Interviewer: The target is D,D-heptose 1,7-bisphosphate phosphatase from Verrucomicrobiota.

Target sequence: MPDRKAVFFDRDGTLMEEEDHCDCPTRVRAIKGVKEGLKQLKDAGWAAIIITNQSGIGRGYFTMADFEAVNQELYRQIGGGIDGAYCCPDLPTNPTPRRKPGIGMIEEAVRDHGIDTRKSWFVGDKPIDIQCGQNAGCRTILVRTGYGAKGEASASPDFVVDDAAAAIQIILSHS

Starting nanobody: QVQLQESGGGLVQAGGSLRLSCAASGNISSIVGIGWYRQAPGKEREFVAAIYRRGTTMYADSVKGRFTISRDNAKNTVYLQMNSLKPEDTAVYYCASFLSYYWGQGTQVTVSS

Predicted starting complex, target first:
């Protein structure tokens, strides 16, 4: 029986500054306050999981190895508070259920970590992140970093906040 | 426990239509979404279309514009309307629930040229 609570995060524009098809560790800039927030989440018993669409892989712009290198630099900057990362390389025009707003990557995380999505949150900067979280039965937060300010009018999240550090504080205060 | 049962398969000429049904019974409140998949002989099972409780739909590129997924909440049934059928659509079609991983037994669709 899955019973663990989690926060699902988009990566680009949410945990780190948005870079169109980021393929290089030197371009990684973690969002301010995320390192400290993730420590607080871990101390409060939350899993932290990355759920990311990476169509640049499906397009041939960069490789899975490039994706992993970017992730390792992000982990160095945020203090290693991530319990799992899931990547979908699909093109937007030919999706599998893994591509957000589908919930296939969340399903993998649920199996791997014993997560109860009804106790969990999804934090992202795009309307598709909010749809993905809602499709999985999560509570949702839109952050204004990345594409969030542009997408705010077309999303229906439970909360809108400036960044992922603020999102973590909402989660901690509502749980 | 959830049970899913497909129906509506059969033999149809190229260019024709079929409507598949996926009827759910049991603990249906646990179902967040239903996906249709298909498996042709000698091929791996592939995604066709999905519908979530909140209304989101998704389609594989190979069926977009020809297939429509919908649901009737009163009957706890998800439908796959398949138009403009091609011989390459020939497969066993399965419905499955997300997160809970219940699968139907499958229904054969055969499209003759």
């Amino acid at each position: 029986m899955p019973d663990r609570k989690a926060v699902f995060f988009d990566r680009d524009g949410t945990l780190m500054e948005e870079e169109d098809h980021c393929d290089c560790p030197t371009r990684v800039r973690a969002i301010k306050g995320v390192k400290e927030g993730l420590k607080q989440l871990k101390d409060a018993g939350w899993a932290a999981i990355i759920i990311t669409n990476q169509s640049g892989i499906g397009r041939g712009y960069f490789t899975m190895a490039d994706f992993e290198a970017v992730n390792q630099e992000l982990y160095r900057q945020i203090g290693g508070g991530i319990d799992g990362a899931y990547c979908c390389p699909d093109l937007p025009t030919n999706p599998t259920p893994r591509r957000k707003p589908g919930i296939g990557m969340i399903e993998e995380a649920v199996r791997d970590h014993g997560i109860d999505t009804r106790k969990s949150w999804f934090v992202g900067d795009k309307p598709i992140d909010i749809q993905c979280g809602q499709n999985a039965g999560c509570r949702t937060i839109l952050v204004r970093t990345g594409y969030g300010a542009k997408g705010e009018a077309s999303a229906s999240p439970d909360f809108v906040v400036d960044d992922a550090a603020a999102a973590i504080q909402i989660i901690l205060s509502h749980s | 426990q959830v049970q899913l049962q497909e129906s509506g398969g059969g033999l149809v000429q190229a260019g024709g239509s079929l409507r598949l049904s996926c009827a759910a019974s049991g603990n249906i409140s646990s179902i967040v979404g239903i996906g249709w998949y298909r498996q042709a002989p000698g091929k791996e099972r592939e995604f066709v279309a999905a519908i979530y409780r909140r209304g989101t739909t998704m389609y594989a590129d190979s069926v977009k514009g020809r297939f429509t997924i919908s649901r009737d909440n009163a009957k706890n049934t998800v439908y796959l309307q398949m138009n403009s059928l091609k011989p390459e659509d020939t497969a066993v079609y399965y419905c499955a629930s997300f997160l809970s991983y219940y699968w139907g037994q499958g229904t054969q669709v055969t499209v003759s040229s």

The structures and outcomes are all predictions, with no measurements behind them.

Numbering sequentially along each chain, what does the binder substitution R54→T do?

Designer: It outperforms the start in silico and becomes the incumbent. In CDR2, arginine rests against the target's Q134. Threonine keeps that contact and also meets the neighboring N135, forming a hydrogen bond. A short polar side chain seems well matched to these helical amides.

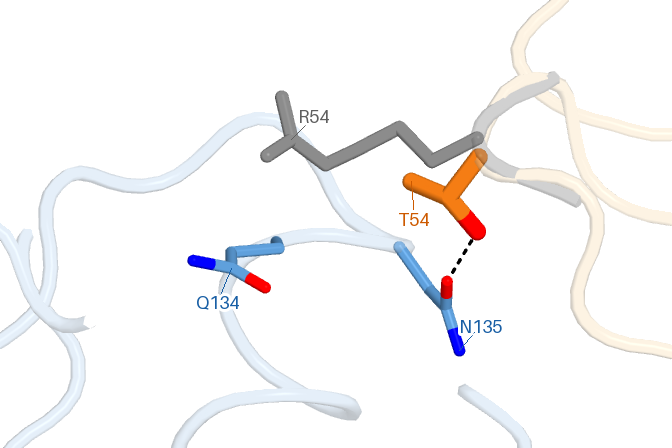
R54→T, with the old side chain in gray, the new one in orange, and target residues Q134 and N135 in blue. Each close-up shows one of several predicted models, with close polar atoms joined by dashes; the discussion ignores those that don't recur across predictions.

Interviewer: What about L99→V, in CDR3?

Designer: It is far inferior by the score. Leucine lies against target residues I103, E107, V110 and T117, and its backbone hydrogen-bonds to E107. With valine, no reliable binding arrangement emerges. The shorter, beta-branched side chain may be unable to span that patch.

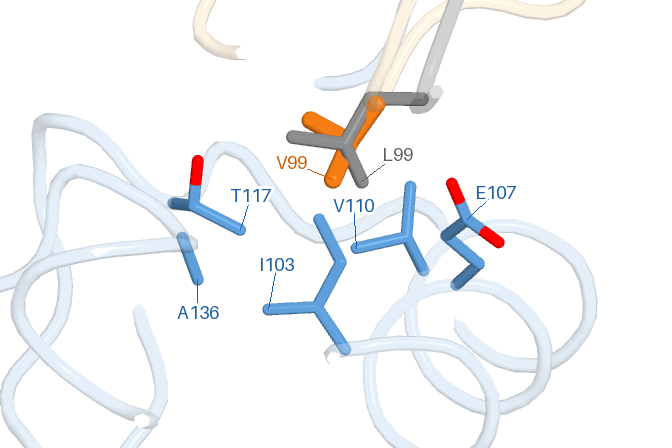
L99→V beside target residues I103, E107, V110, T117 and A136.

Interviewer: How does F98→Y fare next door?

Designer: It underperforms in silico. Either ring sits against the target's I103 and E107, so the contacts don't explain the difference. The added hydroxyl might be costly to shield from water.

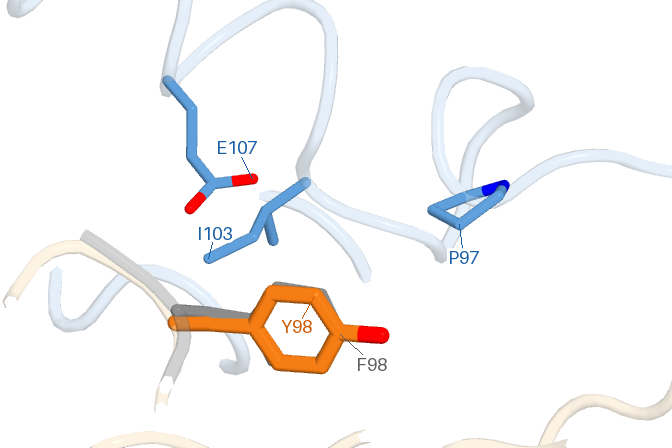
F98→Y with target residues P97, I103 and E107.

Interviewer: And F98→D?

Designer: That is computed to be strongly unfavorable. The binder can no longer be placed with confidence. Aspartate removes the ring that covers target I103 and would bring a negative charge near E107, either of which could hurt.

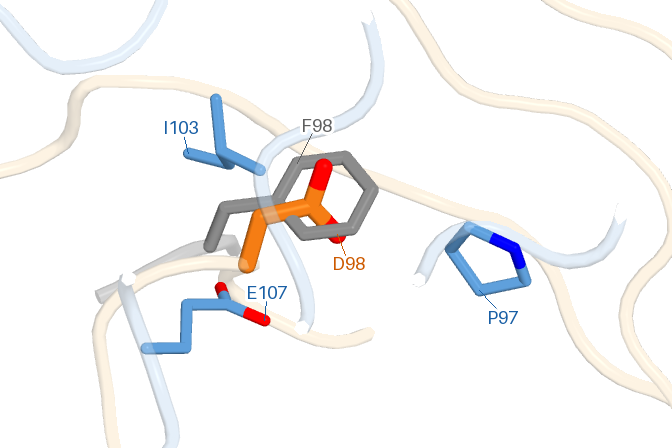
F98→D near target residues P97, I103 and E107.

Interviewer: What happens with L99→F?

Designer: The variant underperforms by a wide margin in silico. Phenylalanine retains leucine's contacts and backbone hydrogen bond, and also reaches the target's I106. The contacts alone don't account for the drop, though a rigid ring may fit this largely helical surface less comfortably.

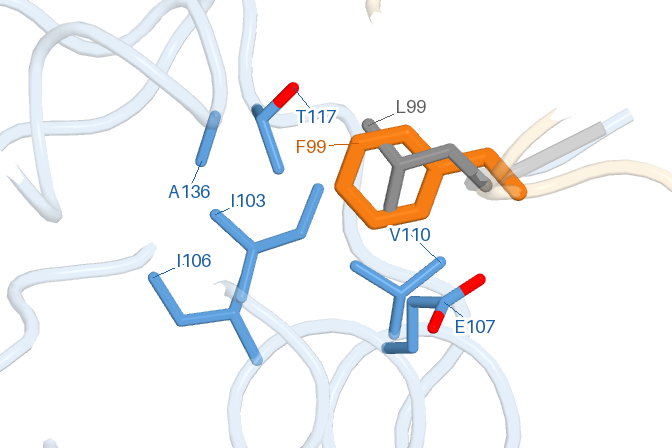
L99→F among target residues I103, I106, E107, V110, T117 and A136.

Interviewer: Back in CDR2, what does T57→I do?

Designer: It is superior by the score and joins R54→T in the incumbent. Neither residue touches the target consistently, but the binder's adjacent T56 regains a contact with target P101 seen in the starting design. The benefit may be indirect, through how the loop sits.

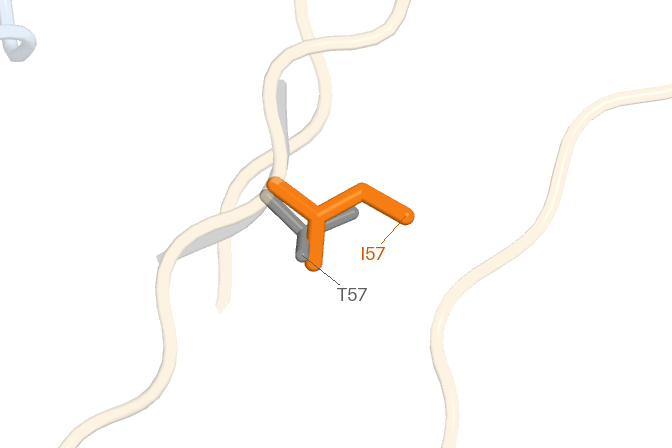
T57→I, with no target residue near enough to be drawn.

Interviewer: How about Y52→V in the same loop?

Designer: It is computed to be highly unfavorable. Tyrosine lies across the target's G102, I103 and N135 and hydrogen-bonds to the backbone of I103. Valine yields no dependable model of the complex, plausibly because it has neither the ring's reach nor a hydroxyl.

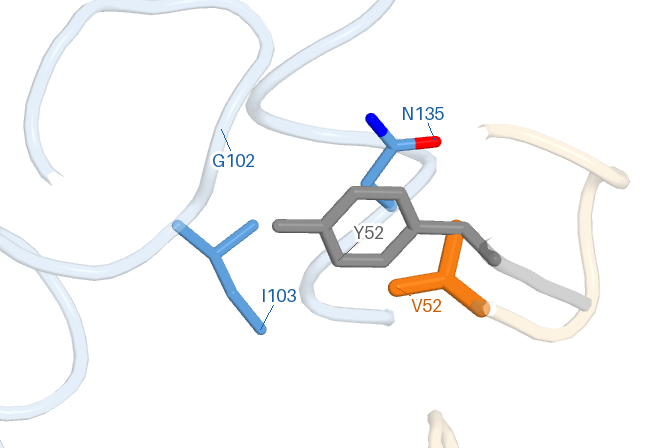
Y52→V with target residues G102, I103 and N135.

Interviewer: What comes of Y101→G, in CDR3?

Designer: It outperforms the incumbent in silico and is carried forward. Tyrosine leans on the target's E107 and R111, with a hydrogen bond to R111, whereas glycine makes no lasting contact. Those losses don't explain a gain. Perhaps glycine's flexibility lets the rest of CDR3 settle better.

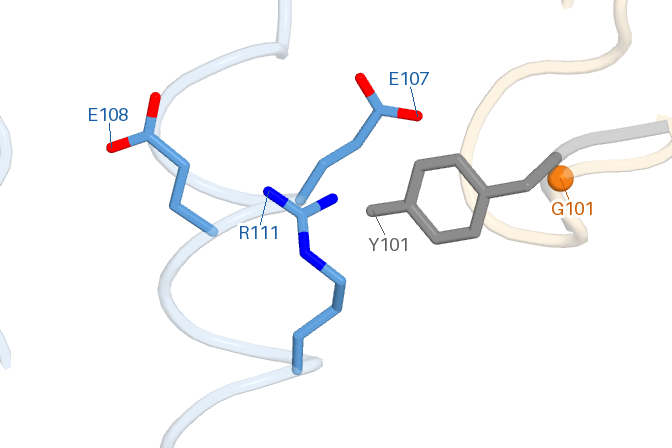
Y101→G alongside target residues E107, E108 and R111.

Interviewer: And T56→P, in CDR2?

Designer: By the score, it is greatly inferior. Threonine touches target P101 and N135 and hydrogen-bonds to the latter, while the proline variant has no convincing placement. Proline lacks both the hydroxyl and a backbone NH, and its ring may also distort the loop.

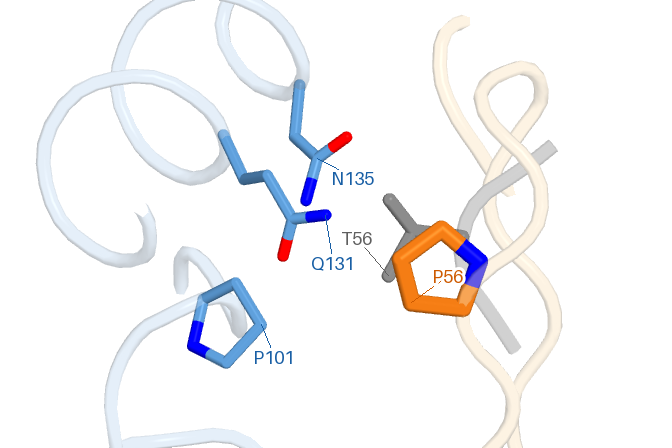
T56→P with target residues P101, Q131 and N135.

Interviewer: What does L99→V do in the present incumbent?

Designer: It again underperforms heavily in silico. Here leucine contacts target I103, E107, T117 and A136, whereas valine meets only E107 and V110 and loses the backbone hydrogen bond. Elsewhere, binder V32 picks up target A136 and binder M58 leaves target P95, suggesting that the whole nanobody shifts.

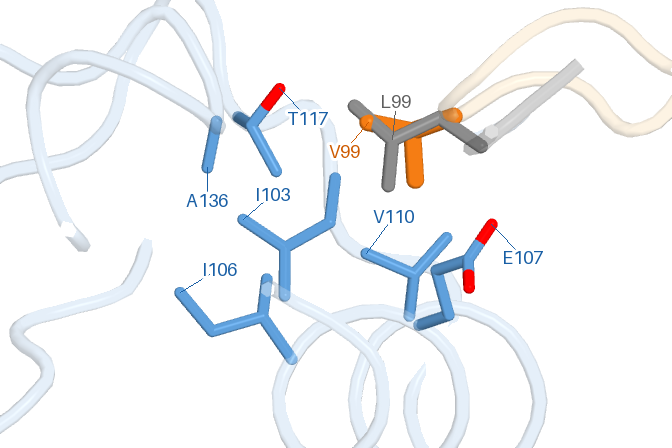
L99→V amid target residues I103, I106, E107, V110, T117 and A136.

Interviewer: How does T54→S compare?

Designer: It is computed to be unfavorable. Serine preserves the hydrogen bond to target N135 but gives up the contact with Q134. That suggests threonine's methyl group contributes useful packing alongside its hydroxyl.

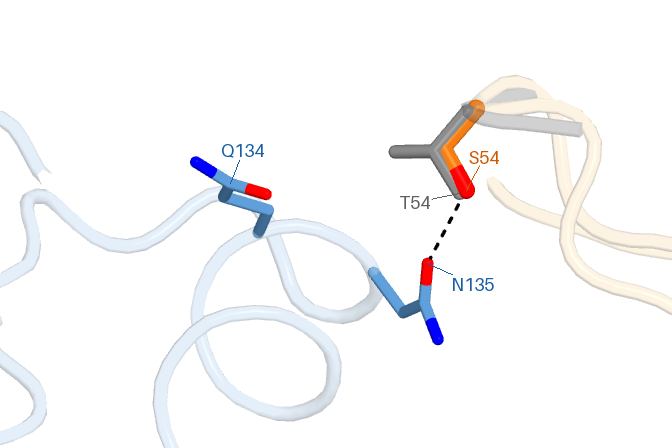
T54→S next to target residues Q134 and N135.

Interviewer: And T54→W?

Designer: That variant is far inferior by the score. Tryptophan keeps the contact with target Q134 but forfeits the hydrogen bond to N135, and its bulk may be awkward here. Of the residues tried at this position, only threonine provides both interactions.

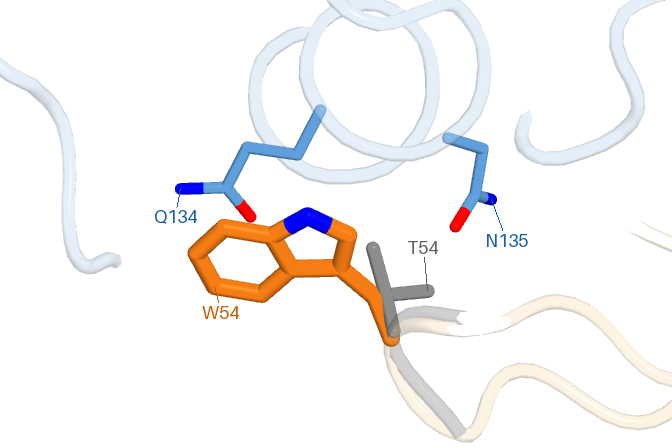
T54→W next to target residues Q134 and N135.

Interviewer: What is the result of L99→Q?

Designer: It is computed to be very unfavorable. Glutamine keeps the contact with target I103 and the backbone hydrogen bond to E107, and adds a bond to the backbone of A136. However, the packing against E107, T117 and A136 disappears. A new polar bond apparently cannot replace leucine's nonpolar fit.

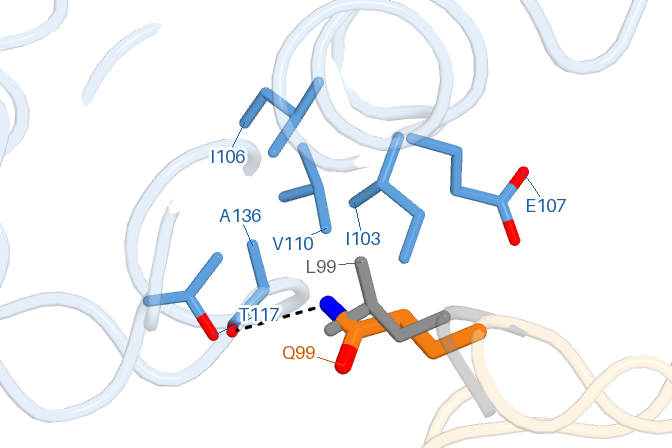
L99→Q among target residues I103, I106, E107, V110, T117 and A136.

Interviewer: How does F98→W turn out?

Designer: In silico, it underperforms severely. Tryptophan still meets target I103 and E107 and extends to P97, so no lost contact explains the result. With tyrosine and aspartate also faring worse, the site seems to prefer a modestly sized, wholly nonpolar ring.

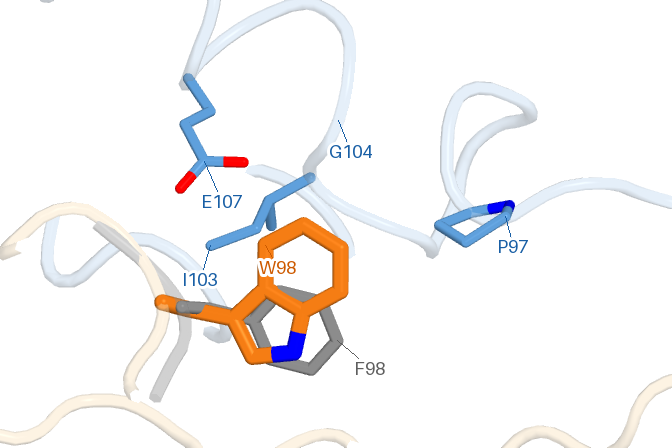
F98→W with target residues P97, I103, G104 and E107.

Interviewer: What about Y59→F, in CDR2?

Designer: It is about level by the score, so the incumbent stands. Both rings merely graze the target's P95, and the hydroxyl appears to matter little at this edge of the interface.

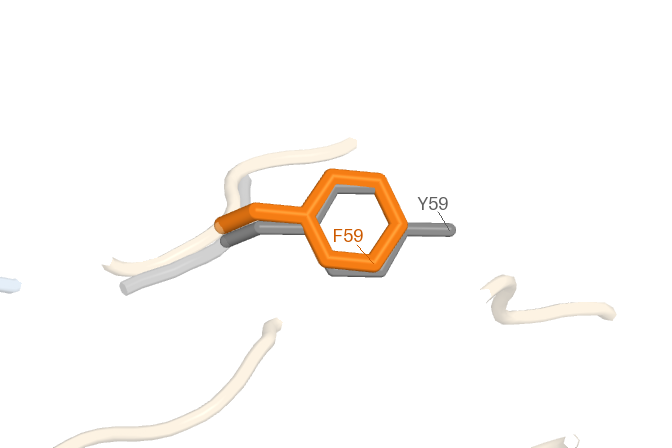
Y59→F, with no target residue close enough to be shown.

Interviewer: Which design comes out best overall?

Designer: The one carrying R54→T/T57→I/Y101→G. It far outperforms the start in silico, and its interface is predicted with confidence.

Final sequence: QVQLQESGGGLVQAGGSLRLSCAASGNISSIVGIGWYRQAPGKEREFVAAIYRTGTIMYADSVKGRFTISRDNAKNTVYLQMNSLKPEDTAVYYCASFLSGYWGQGTQVTVSS

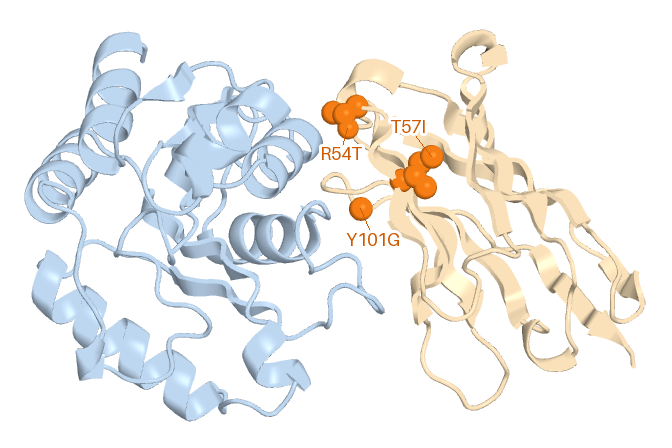
The whole final complex, with the target in pale blue, the binder in pale orange, and the side chains that differ from the start as orange spheres.

Interviewer: What does this target want from a binder?

Designer: The predictions favor closely fitted nonpolar side chains in CDR3, against the target helix bearing I103 and E107. That means phenylalanine at binder position 98 and leucine at 99, where it also reaches target T117 and A136 and hydrogen-bonds to E107 through its backbone.

In CDR2, they favor side chains that both pack and hydrogen-bond: Y52 bonding to the backbone of target I103, and the small T54 and T56 bonding to target N135. The binder's F47, M58 and D61 rest on target loop residues, including P97, P95 and N94 respectively, though no variant tests them. Isoleucine at binder position 57 and glycine at 101 are preferred without steady contacts of their own.

The predictions argue against valine at 52, proline at 56, and either trimming or greatly enlarging T54. They also disfavor smaller, bulkier or more polar replacements at 98 and 99, even those that add a contact.